# Fitting an antibody to a charged and hydrophobic face of a NIPSNAP protein

The site on this target, a NIPSNAP family protein from Pseudomonadota, mixes acidic, basic and nonpolar side chains across helices and a neighboring loop. An antibody must cover the greasy parts without stranding a charge away from water or an opposite charge.

Target sequence: MILEERTYTLSTKFTLADYLEPYERIGLPVQRRILGNLVGGFTVEVGQLHSLVHLWGYDSFEERQRRRQELARAPEWVACLDIIRPMIATMENRLLVPTAYSPPLSPSGRA

Starting antibody variable domains: VH: QVQLQQSGAELVRPGTSVKMSCKAAGYDFTAFPIGWIKQRPGHGLEWIGDIDPDDGETNYNEKFKVKATLTADTSSVTAYMQLSSLTSEDSAIYYCTRENYRWFNYWGQGTLVTVSA VL: DIVMTQSPSSLAMSVGQKVTLSCKSSQSLFSSRTQMNLLAWYQQKPGQSPKMLVYFASIRRSGVPDRFIGSGSGTDFTLTISSVQAEDLADYFCQQYYQLPFTFGAGTKLELK

Folding the sequences together gives this model.
């Protein structure tokens, strides 16, 4: 089990609303279907402002790679990226391994 | 909050020109193009063209390429459309819109132009 | 130019009835790259500016009620209002963004019977 934290910081030209409208309506449904385990989605209130944070759980690094390759080819995701990619100034991620005391990250058995 | 405020109604004579304005607020004016749309009763909606305020690049509907001139002034946060050689066919409501080169998310309130002899 | 044809030109309905509005394009609006149809729907109430309801033929804009349902593919598109409300009485326009110039249908007027 691994957790991927993805942080997108938007260009100051765009508002969070500009990004979230197409993302929630076009991108998020296809991401939920293909990636399978959205653990959480957040905006940053203090720190790196104008940023979105998404937490995705996977059973393994290999599974994460397979699912993200599938996502990159999905037509709905391509359509969403055409709209939102120009709004993104930076993209960062961290791949995290849960400690023994961490709550379960996979609410359903996706292998 | 995205807002487009258009200039007031114009009553003009045939053969003259008119220039209308569209002042933007609530977003970075250079982030999205400004489009212009003509509406007449019985003729529906017609896209005139658009302008990118960042670099001044324009796309025109060929039908309006001689009739309309689109400009933008980033210092005043205002887009402009000038209509030349006015005839009665130019009597319409003209909308400015914030577009994304696909659809028209936000619309001004419209500028009524009446061309009367 | 892509010609957009809407039918009917007007339609009278009672509150609560199901309404289906038609929009046909003179050529396919389907993008093979995105697998989406490049069509939007707009609502214009009397004395107001148009307001976008649907994009990509079937995706509702945020804040648009679930009763507005866009569908269709290729050259044939519909906007369905599953249970018409009094505030839905307006003109409705379809718009293609497959190619320049962007073009609109002539509209359908939905009015109270």
């Amino acid at each position: 089990m691994i957790l991927e934290e993805r942080t997108y910081t938007l260009s100051t030209k765009f508002t969070l609303a500009d990004y979230l409208e197409p993302y929630e309506r076009i991108g998020l449904p296809v991401q939920r279907r293909i990636l399978g385990n959205l653990v959480g989605g957040f905006t940053v209130e203090v720190g790196q402002l104008h940023s979105l944070v998404h937490l995705w759980g996977y059973d393994s690094f290999e599974e994460r790679q397979r699912r993200r390759q599938e996502l990159a080819r999905a037509p709905e995701w391509v359509a969403c990226l055409d709209i939102i990619r120009p709004m993104i100034a930076t993209m960062e991620n961290r791949l995290l391994v849960p400690t023994a005391y961490s709550p379960p990250l996979s609410p359903s058995g996706r292998a | 909050q995205v807002q487009l405020q258009q200039s007031g109604a114009e009553l003009v004579r045939p053969g003259t020109s008119v220039k209308m304005s569209c002042k933007a607020a609530g977003y970075d004016f250079t982030a999205f193009p400004i489009g212009w749309i003509k509406q007449r009763p019985g003729h529906g909606l017609e896209w005139i063209g658009d302008i990118d305020p960042d670099d001044g690049e324009t796309n025109y509907n060929e039908k309006f390429k001689v009739k309309a001139t689109l400009t933008a002034d980033t210092s005043s946060v205002t887009a402009y459309m000038q209509l030349s050689s006015l005839t009665s066919e130019d009597s319409a409501i003209y909308y400015c819109t914030r577009e994304n080169y696909r659809w028209f998310n936000y619309w001004g309130q419209g500028t009524l132009v009446t061309v009367s002899a | 130019d892509i010609v957009m044809t809407q039918s009917p030109s007007s339609l009278a309905m009672s509150v609560g009835q199901k309404v289906t509005l038609s929009c046909k394009s003179s050529q396919s609006l389907f993008s093979s790259r995105t697998q989406m149809n490049l069509l939007a729907w707009y609502q214009q109430k009397p004395g107001q500016s148009p307001k976008m309801l649907v994009y990509f033929a079937s995706i509702r804009r945020s804040g648009v009620p679930d009763r507005f349902i866009g569908s269709g593919s290729g050259t044939d598109f519909t906007l369905t209002i599953s249970s018409v409300q009094a505030e839905d009485l307006a003109d409705y326009f379809c718009q293609q963004y497959y190619q320049l110039p962007f073009t609109f249908g002539a509209g359908t007027k939905l009015e109270l019977k």

All structures here are modeled, and every binding outcome is a prediction drawn from those models, not a measurement. Numbering is sequential along each chain. Antibody residues are marked heavy or light, and each mutant is built on the running best and compared with it.

## The heavy-chain loops

Once heavy Asp28→Thr is introduced, binding is expected to fall far below that of the starting design. Asp28, in CDR-H1, rests against target Lys13. The mutant cannot be placed reliably on the target, so its contacts are unknown, but losing a negative charge beside the lysine is a plausible cost.

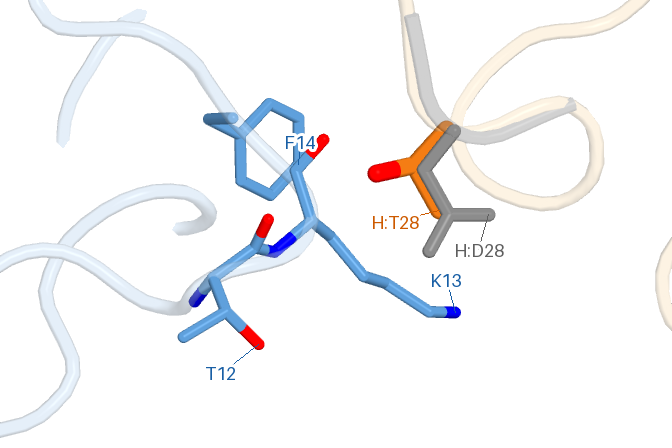
Heavy Asp28→Thr overlaid on the earlier pose near target Thr12, Lys13 and Phe14, with the old side chain gray, the new one orange and target residues blue. Only one of the repeated predictions is pictured each time, with dashes for its possible hydrogen bonds; some don't hold up in repeat predictions, and the text doesn't count them.

Pairing heavy Asp28→Thr with light Arg61→Phe is predicted to be highly unfavorable. Arg61, in CDR-L2, only grazes target Glu21 and Arg25. Again no dependable pose emerges, and the phenylalanine shows no sign of offsetting the threonine.

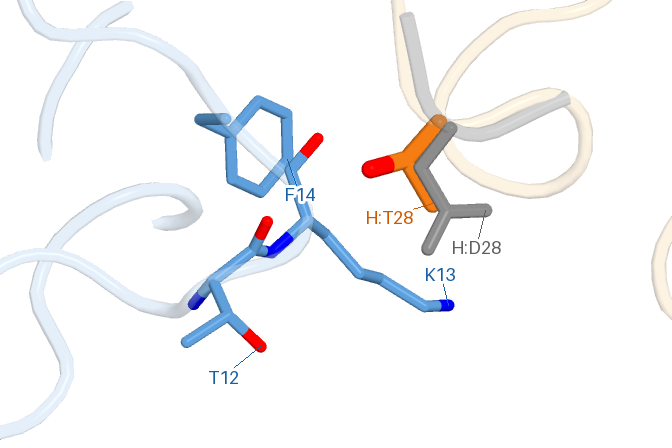
Heavy Asp28→Thr overlaid on the earlier pose beside target Thr12, Lys13 and Phe14.

Heavy Asn100→Phe is expected to improve binding. The asparagine, in CDR-H3, makes no lasting contact, whereas the ring lies against target Asp18, Pro22, Ile83 and Met87. Neighboring heavy Tyr101 also gains contact with target Asp82 and Ile83. Covering this largely nonpolar patch probably explains the gain, and the mutant becomes the running best.

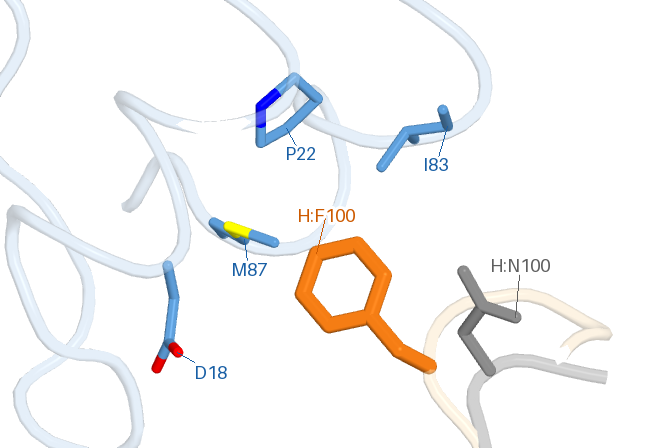
Heavy Asn100→Phe with target Asp18, Pro22, Ile83 and Met87.

With heavy Asp54→Glu and heavy Phe100→Pro, predicted binding worsens. The longer acid in CDR-H2 keeps the salt bridge to target Lys13. Proline gives up the ring's contacts, although heavy Phe32 now reaches target Met87. The vacated patch is the likelier cause, but the pair is not separated.

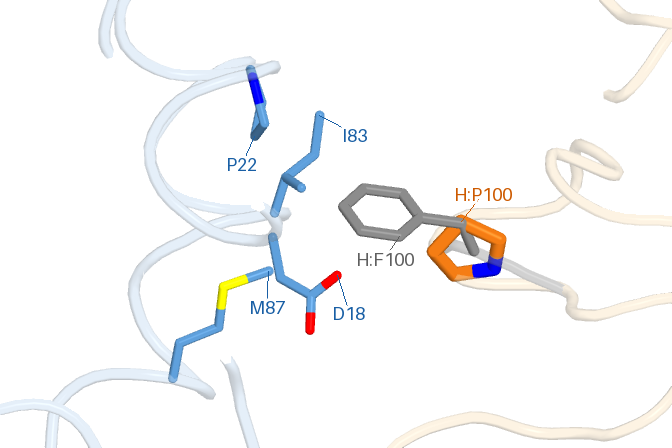
Heavy Phe100→Pro with target Asp18, Pro22, Ile83 and Met87.

## The light-chain loops and CDR-H3 along the helices

The predicted outcome for heavy Phe100→Ile with light Thr34→Val is a wash. Isoleucine holds only target Ile83, while valine, in CDR-L1, adds target Val78 to the threonine's contact with Ala79. Light Phe56 and Ile59 lose target Ile83 and Ile26, respectively. Extra nonpolar packing by valine may offset these losses. Neither substitution is kept.

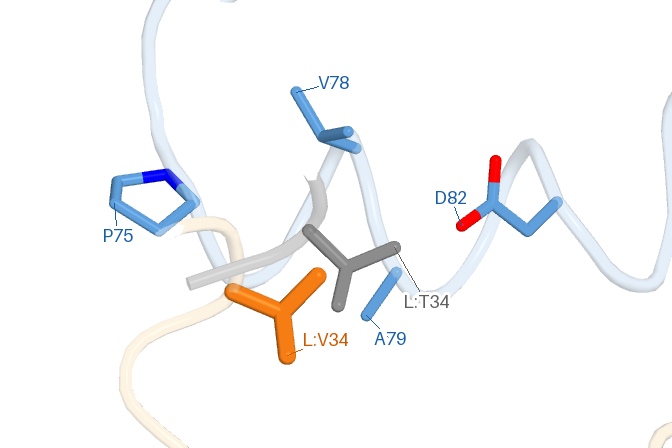
Light Thr34→Val with target Pro75, Val78, Ala79 and Asp82.

With light Arg33→Asn and light Phe56→Tyr in place, binding is expected to stay about level with the running best. Asparagine forfeits the CDR-L1 salt bridge to target Asp82. Tyrosine, in CDR-L2, retains the packing on target Ile26, Ala79 and Ile83 and adds a hydrogen bond to the Ala79 backbone. One polar interaction may be paying for the other, and the running best stands.

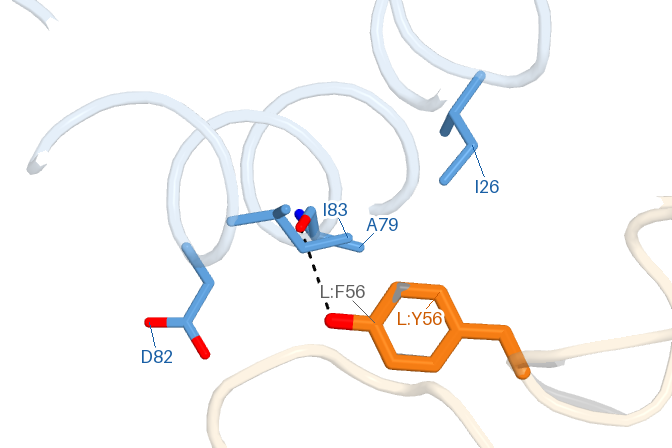
Light Phe56→Tyr with target Ile26, Ala79, Asp82 and Ile83.

Heavy Arg98→Thr with light Phe56→Met is predicted to be strongly unfavorable. Arg98, in CDR-H3, forms a salt bridge with target Asp18 that short, neutral threonine cannot reproduce. Methionine swaps a rigid ring on the nonpolar patch for a flexible chain. The mutant's pose is uncertain, and either change could be responsible.

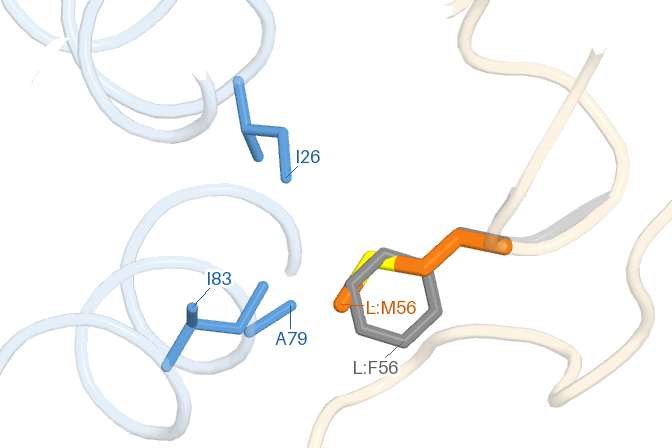
Light Phe56→Met overlaid on the earlier pose near target Ile26, Ala79 and Ile83.

## The rim and center of the interface

Heavy Ala31→Gly with heavy Arg102→Lys is expected to strengthen binding. Alanine, in CDR-H1, packs against target Lys13 and Phe14, which glycine hardly reaches. Neither residue at CDR-H3 position 102 contacts the target consistently, and light Phe56 loses target Ala79. The contacts do not explain the gain. Both substitutions join Phe100 in the running best.

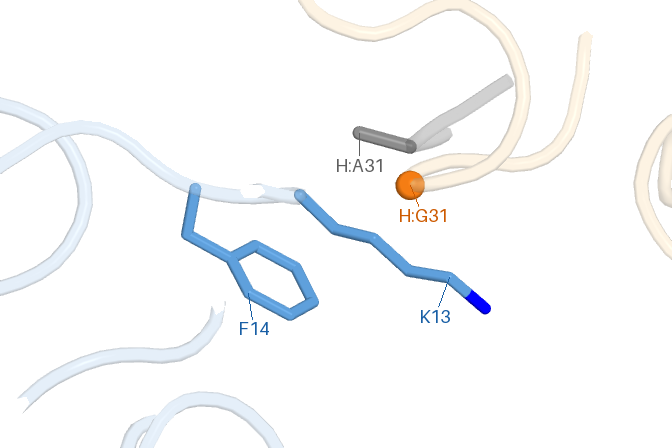
Heavy Ala31→Gly with target Lys13 and Phe14.

Predicted binding with light Arg61→Ser holds roughly steady. Both side chains merely brush target Glu21 and Arg25, so this rim position seems to get little from its charge. The serine is not carried forward.

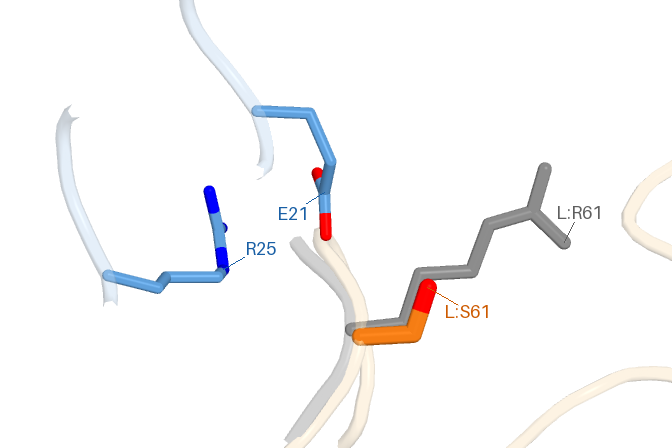
Light Arg61→Ser with target Glu21 and Arg25.

For heavy Tyr101→Val, the modeled outcome is a large loss. Tyrosine spans target Asp82 and Ile83, while valine reaches only Ile83. Light Arg60 also comes close to the like charge of target Arg25. A small branched side chain apparently cannot replace the ring's broad surface.

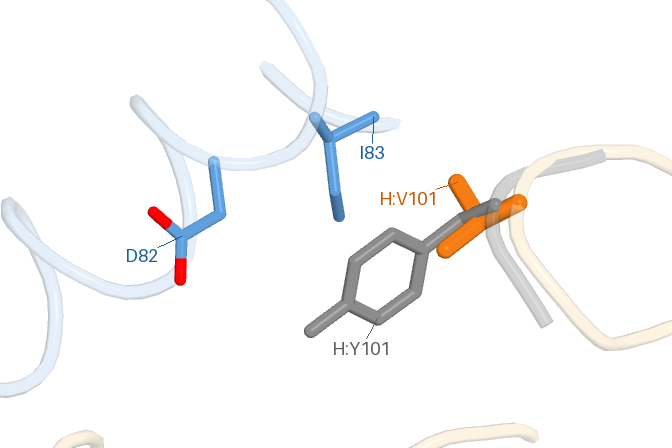
Heavy Tyr101→Val with target Asp82 and Ile83.

Once light Phe56→Val is made, binding is expected to drop below the running best. The ring covers target Ile26 and Ile83, but valine keeps no stable contact, and heavy Phe32 slips off target Asp18. Being nonpolar seems insufficient here without the length to reach the helices.

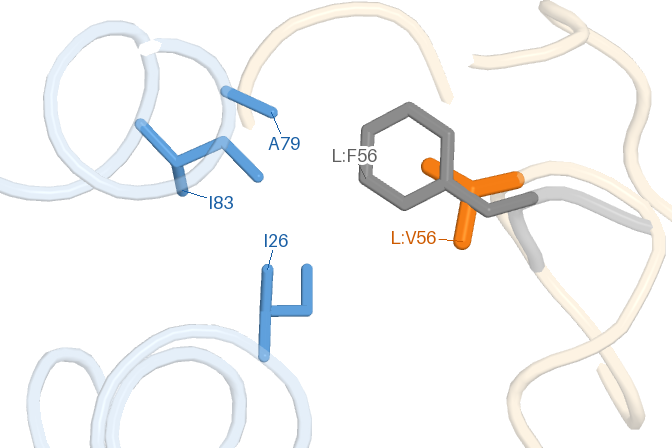
Light Phe56→Val with target Ile26, Ala79 and Ile83.

## CDR-L1, CDR-H1 and their neighbors

Light Arg33→Gly with light Arg61→Asn is predicted to be very unfavorable. Arg33 lies along target Val78 and pairs with Asp82, while glycine scarcely meets Val78. Position 61 stays peripheral. Light Tyr55 loses its hydrogen bond to target Glu21, and light Met36 leaves target Glu76. New contacts, including a hydrogen bond from heavy Tyr101 to target Asp82, apparently do not compensate. Position 33 is the stronger suspect, given the tolerance for serine at 61.

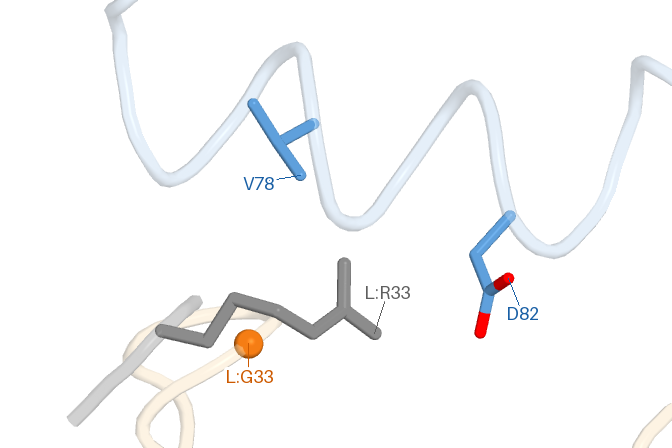
Light Arg33→Gly with target Val78 and Asp82.

Heavy Gly31→Ala with heavy Phe100→Leu is expected to weaken binding. Alanine restores packing on target Lys13 and Phe14, but leucine keeps only Ile83 of the ring's partners. Light Ile59 leaves target Ile26, and light Arg60 loses its backbone hydrogen bond to target Arg25. Since isoleucine at 100 is tolerated in another pairing, the missing ring may not be the whole explanation.

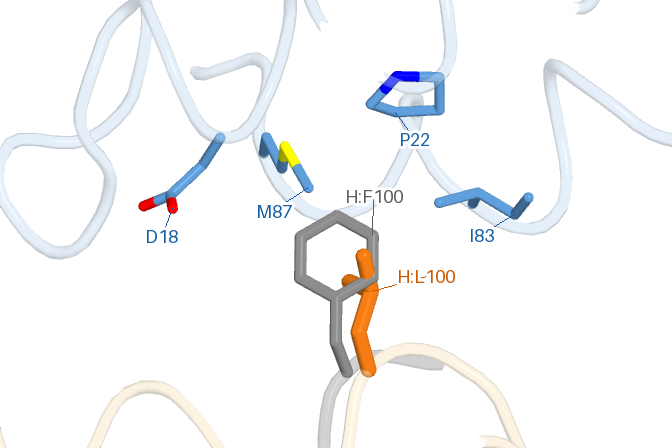
Heavy Phe100→Leu with target Asp18, Pro22, Ile83 and Met87.

With heavy Phe32→Met and light Phe56→Tyr, predicted binding holds about even. Methionine, in CDR-H1, keeps target Phe14 but lets go of Asp18. Tyrosine again packs on target Ile26, Ala79 and Ile83 and bonds to the Ala79 backbone. Light Thr34 gains target Val78, while heavy Phe100 and light Tyr55 lose target Pro22 and Ile26, respectively. These changes appear to cancel, and neither substitution is adopted.

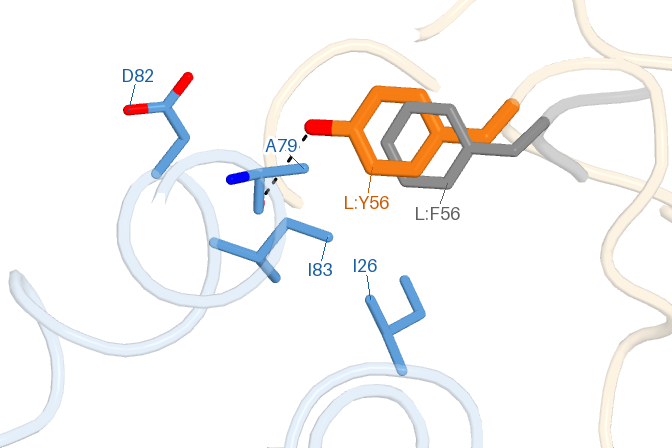
Light Phe56→Tyr with target Ile26, Ala79, Asp82 and Ile83.

The computed outcome for heavy Gly31→Glu with light Arg33→Leu is a steep loss. Glutamate adds bulk and charge near target Lys13 and Phe14, and leucine cannot form the salt bridge to target Asp82. Without a trustworthy pose, their effects cannot be told apart.

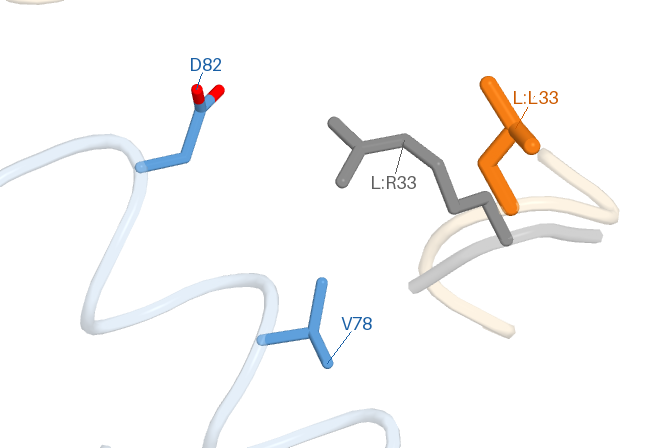
Light Arg33→Leu with target Val78 and Asp82.

## Polar side chains along the helical face

Once heavy Gly31→Ser and heavy Phe100→Asp are combined, binding is expected to sink far below the running best. No reliable pose is found. Serine is a modest addition near target Lys13 and Phe14, but aspartate would put a negative charge beside target Asp18 and against a nonpolar patch. Repulsion and the cost of shedding water are plausible causes.

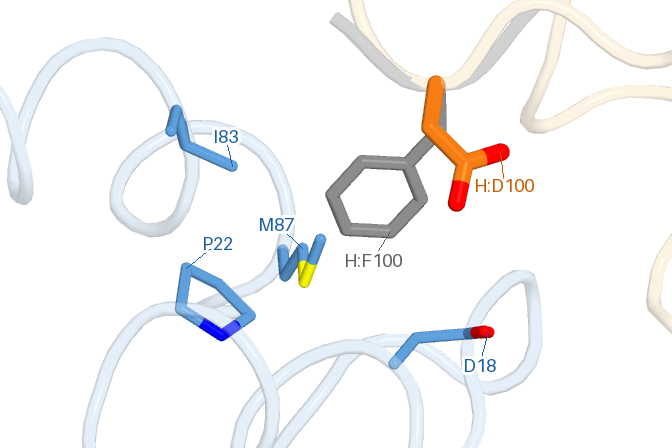
Heavy Phe100→Asp overlaid on the earlier pose near target Asp18, Pro22, Ile83 and Met87.

Light Arg33→Gln with light Ser62→Asp is predicted to be sharply unfavorable. Glutamine loses the bridge to target Asp82 and only skims Val78, though heavy Tyr101 gains a hydrogen bond to Asp82. Aspartate, in CDR-L2, keeps the backbone hydrogen bond with target Glu21 and forms a salt bridge to target Arg25, but also sits near Glu21's negative charge. The new ion pair seems unable to cover that repulsion and the lost arginine.

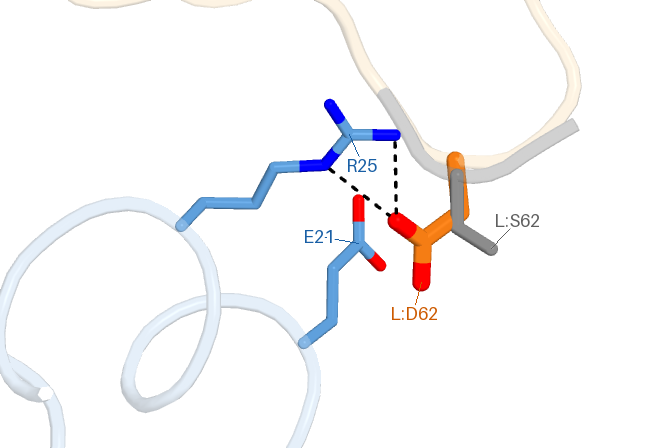
Light Ser62→Asp with target Glu21 and Arg25.

## What this target wants

The best design overall carries heavy Ala31→Gly, Asn100→Phe and Arg102→Lys. It has a confidently modeled interface and is predicted to bind far better than the start.

Final sequences: VH: QVQLQQSGAELVRPGTSVKMSCKAAGYDFTGFPIGWIKQRPGHGLEWIGDIDPDDGETNYNEKFKVKATLTADTSSVTAYMQLSSLTSEDSAIYYCTREFYKWFNYWGQGTLVTVSA VL: DIVMTQSPSSLAMSVGQKVTLSCKSSQSLFSSRTQMNLLAWYQQKPGQSPKMLVYFASIRRSGVPDRFIGSGSGTDFTLTISSVQAEDLADYFCQQYYQLPFTFGAGTKLELK

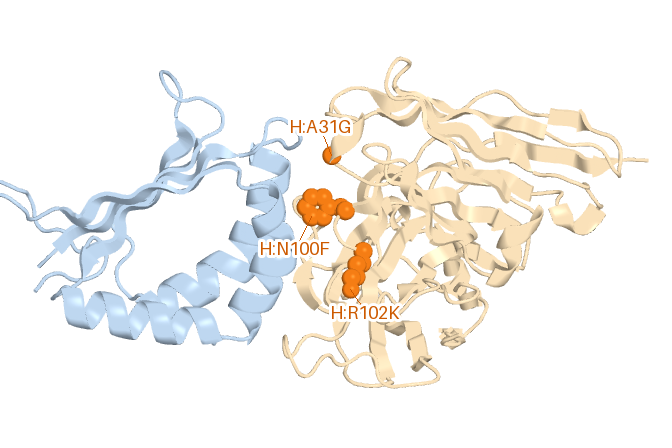
The final complex, with the target pale blue, the antibody pale orange and side chains that differ from the start as orange spheres.

The predictions favor aromatic rings around target Ile83: heavy Phe100 reaching toward Pro22 and Met87, heavy Tyr101 beside Asp82, and phenylalanine or tyrosine at light 56 reaching Ile26. Heavy Trp103 shares this patch but is never varied.

Around that core, they favor complementary charges: heavy Asp28 and Asp54 at target Lys13, heavy Arg98 at target Asp18, and light Arg33 at target Asp82. Only Asp28 is tested alone, and losing Arg33 is tolerated in the mutant that also has light Tyr56. Heavy Gly31 and Lys102 are supported only as a pair, while light 61 accepts serine.

The predictions argue against shrinking heavy 101 or light 56 to valine and against removing the acid at heavy 28. Less directly, they warn against placing acids beside the target's own, as at heavy 100 and light 62.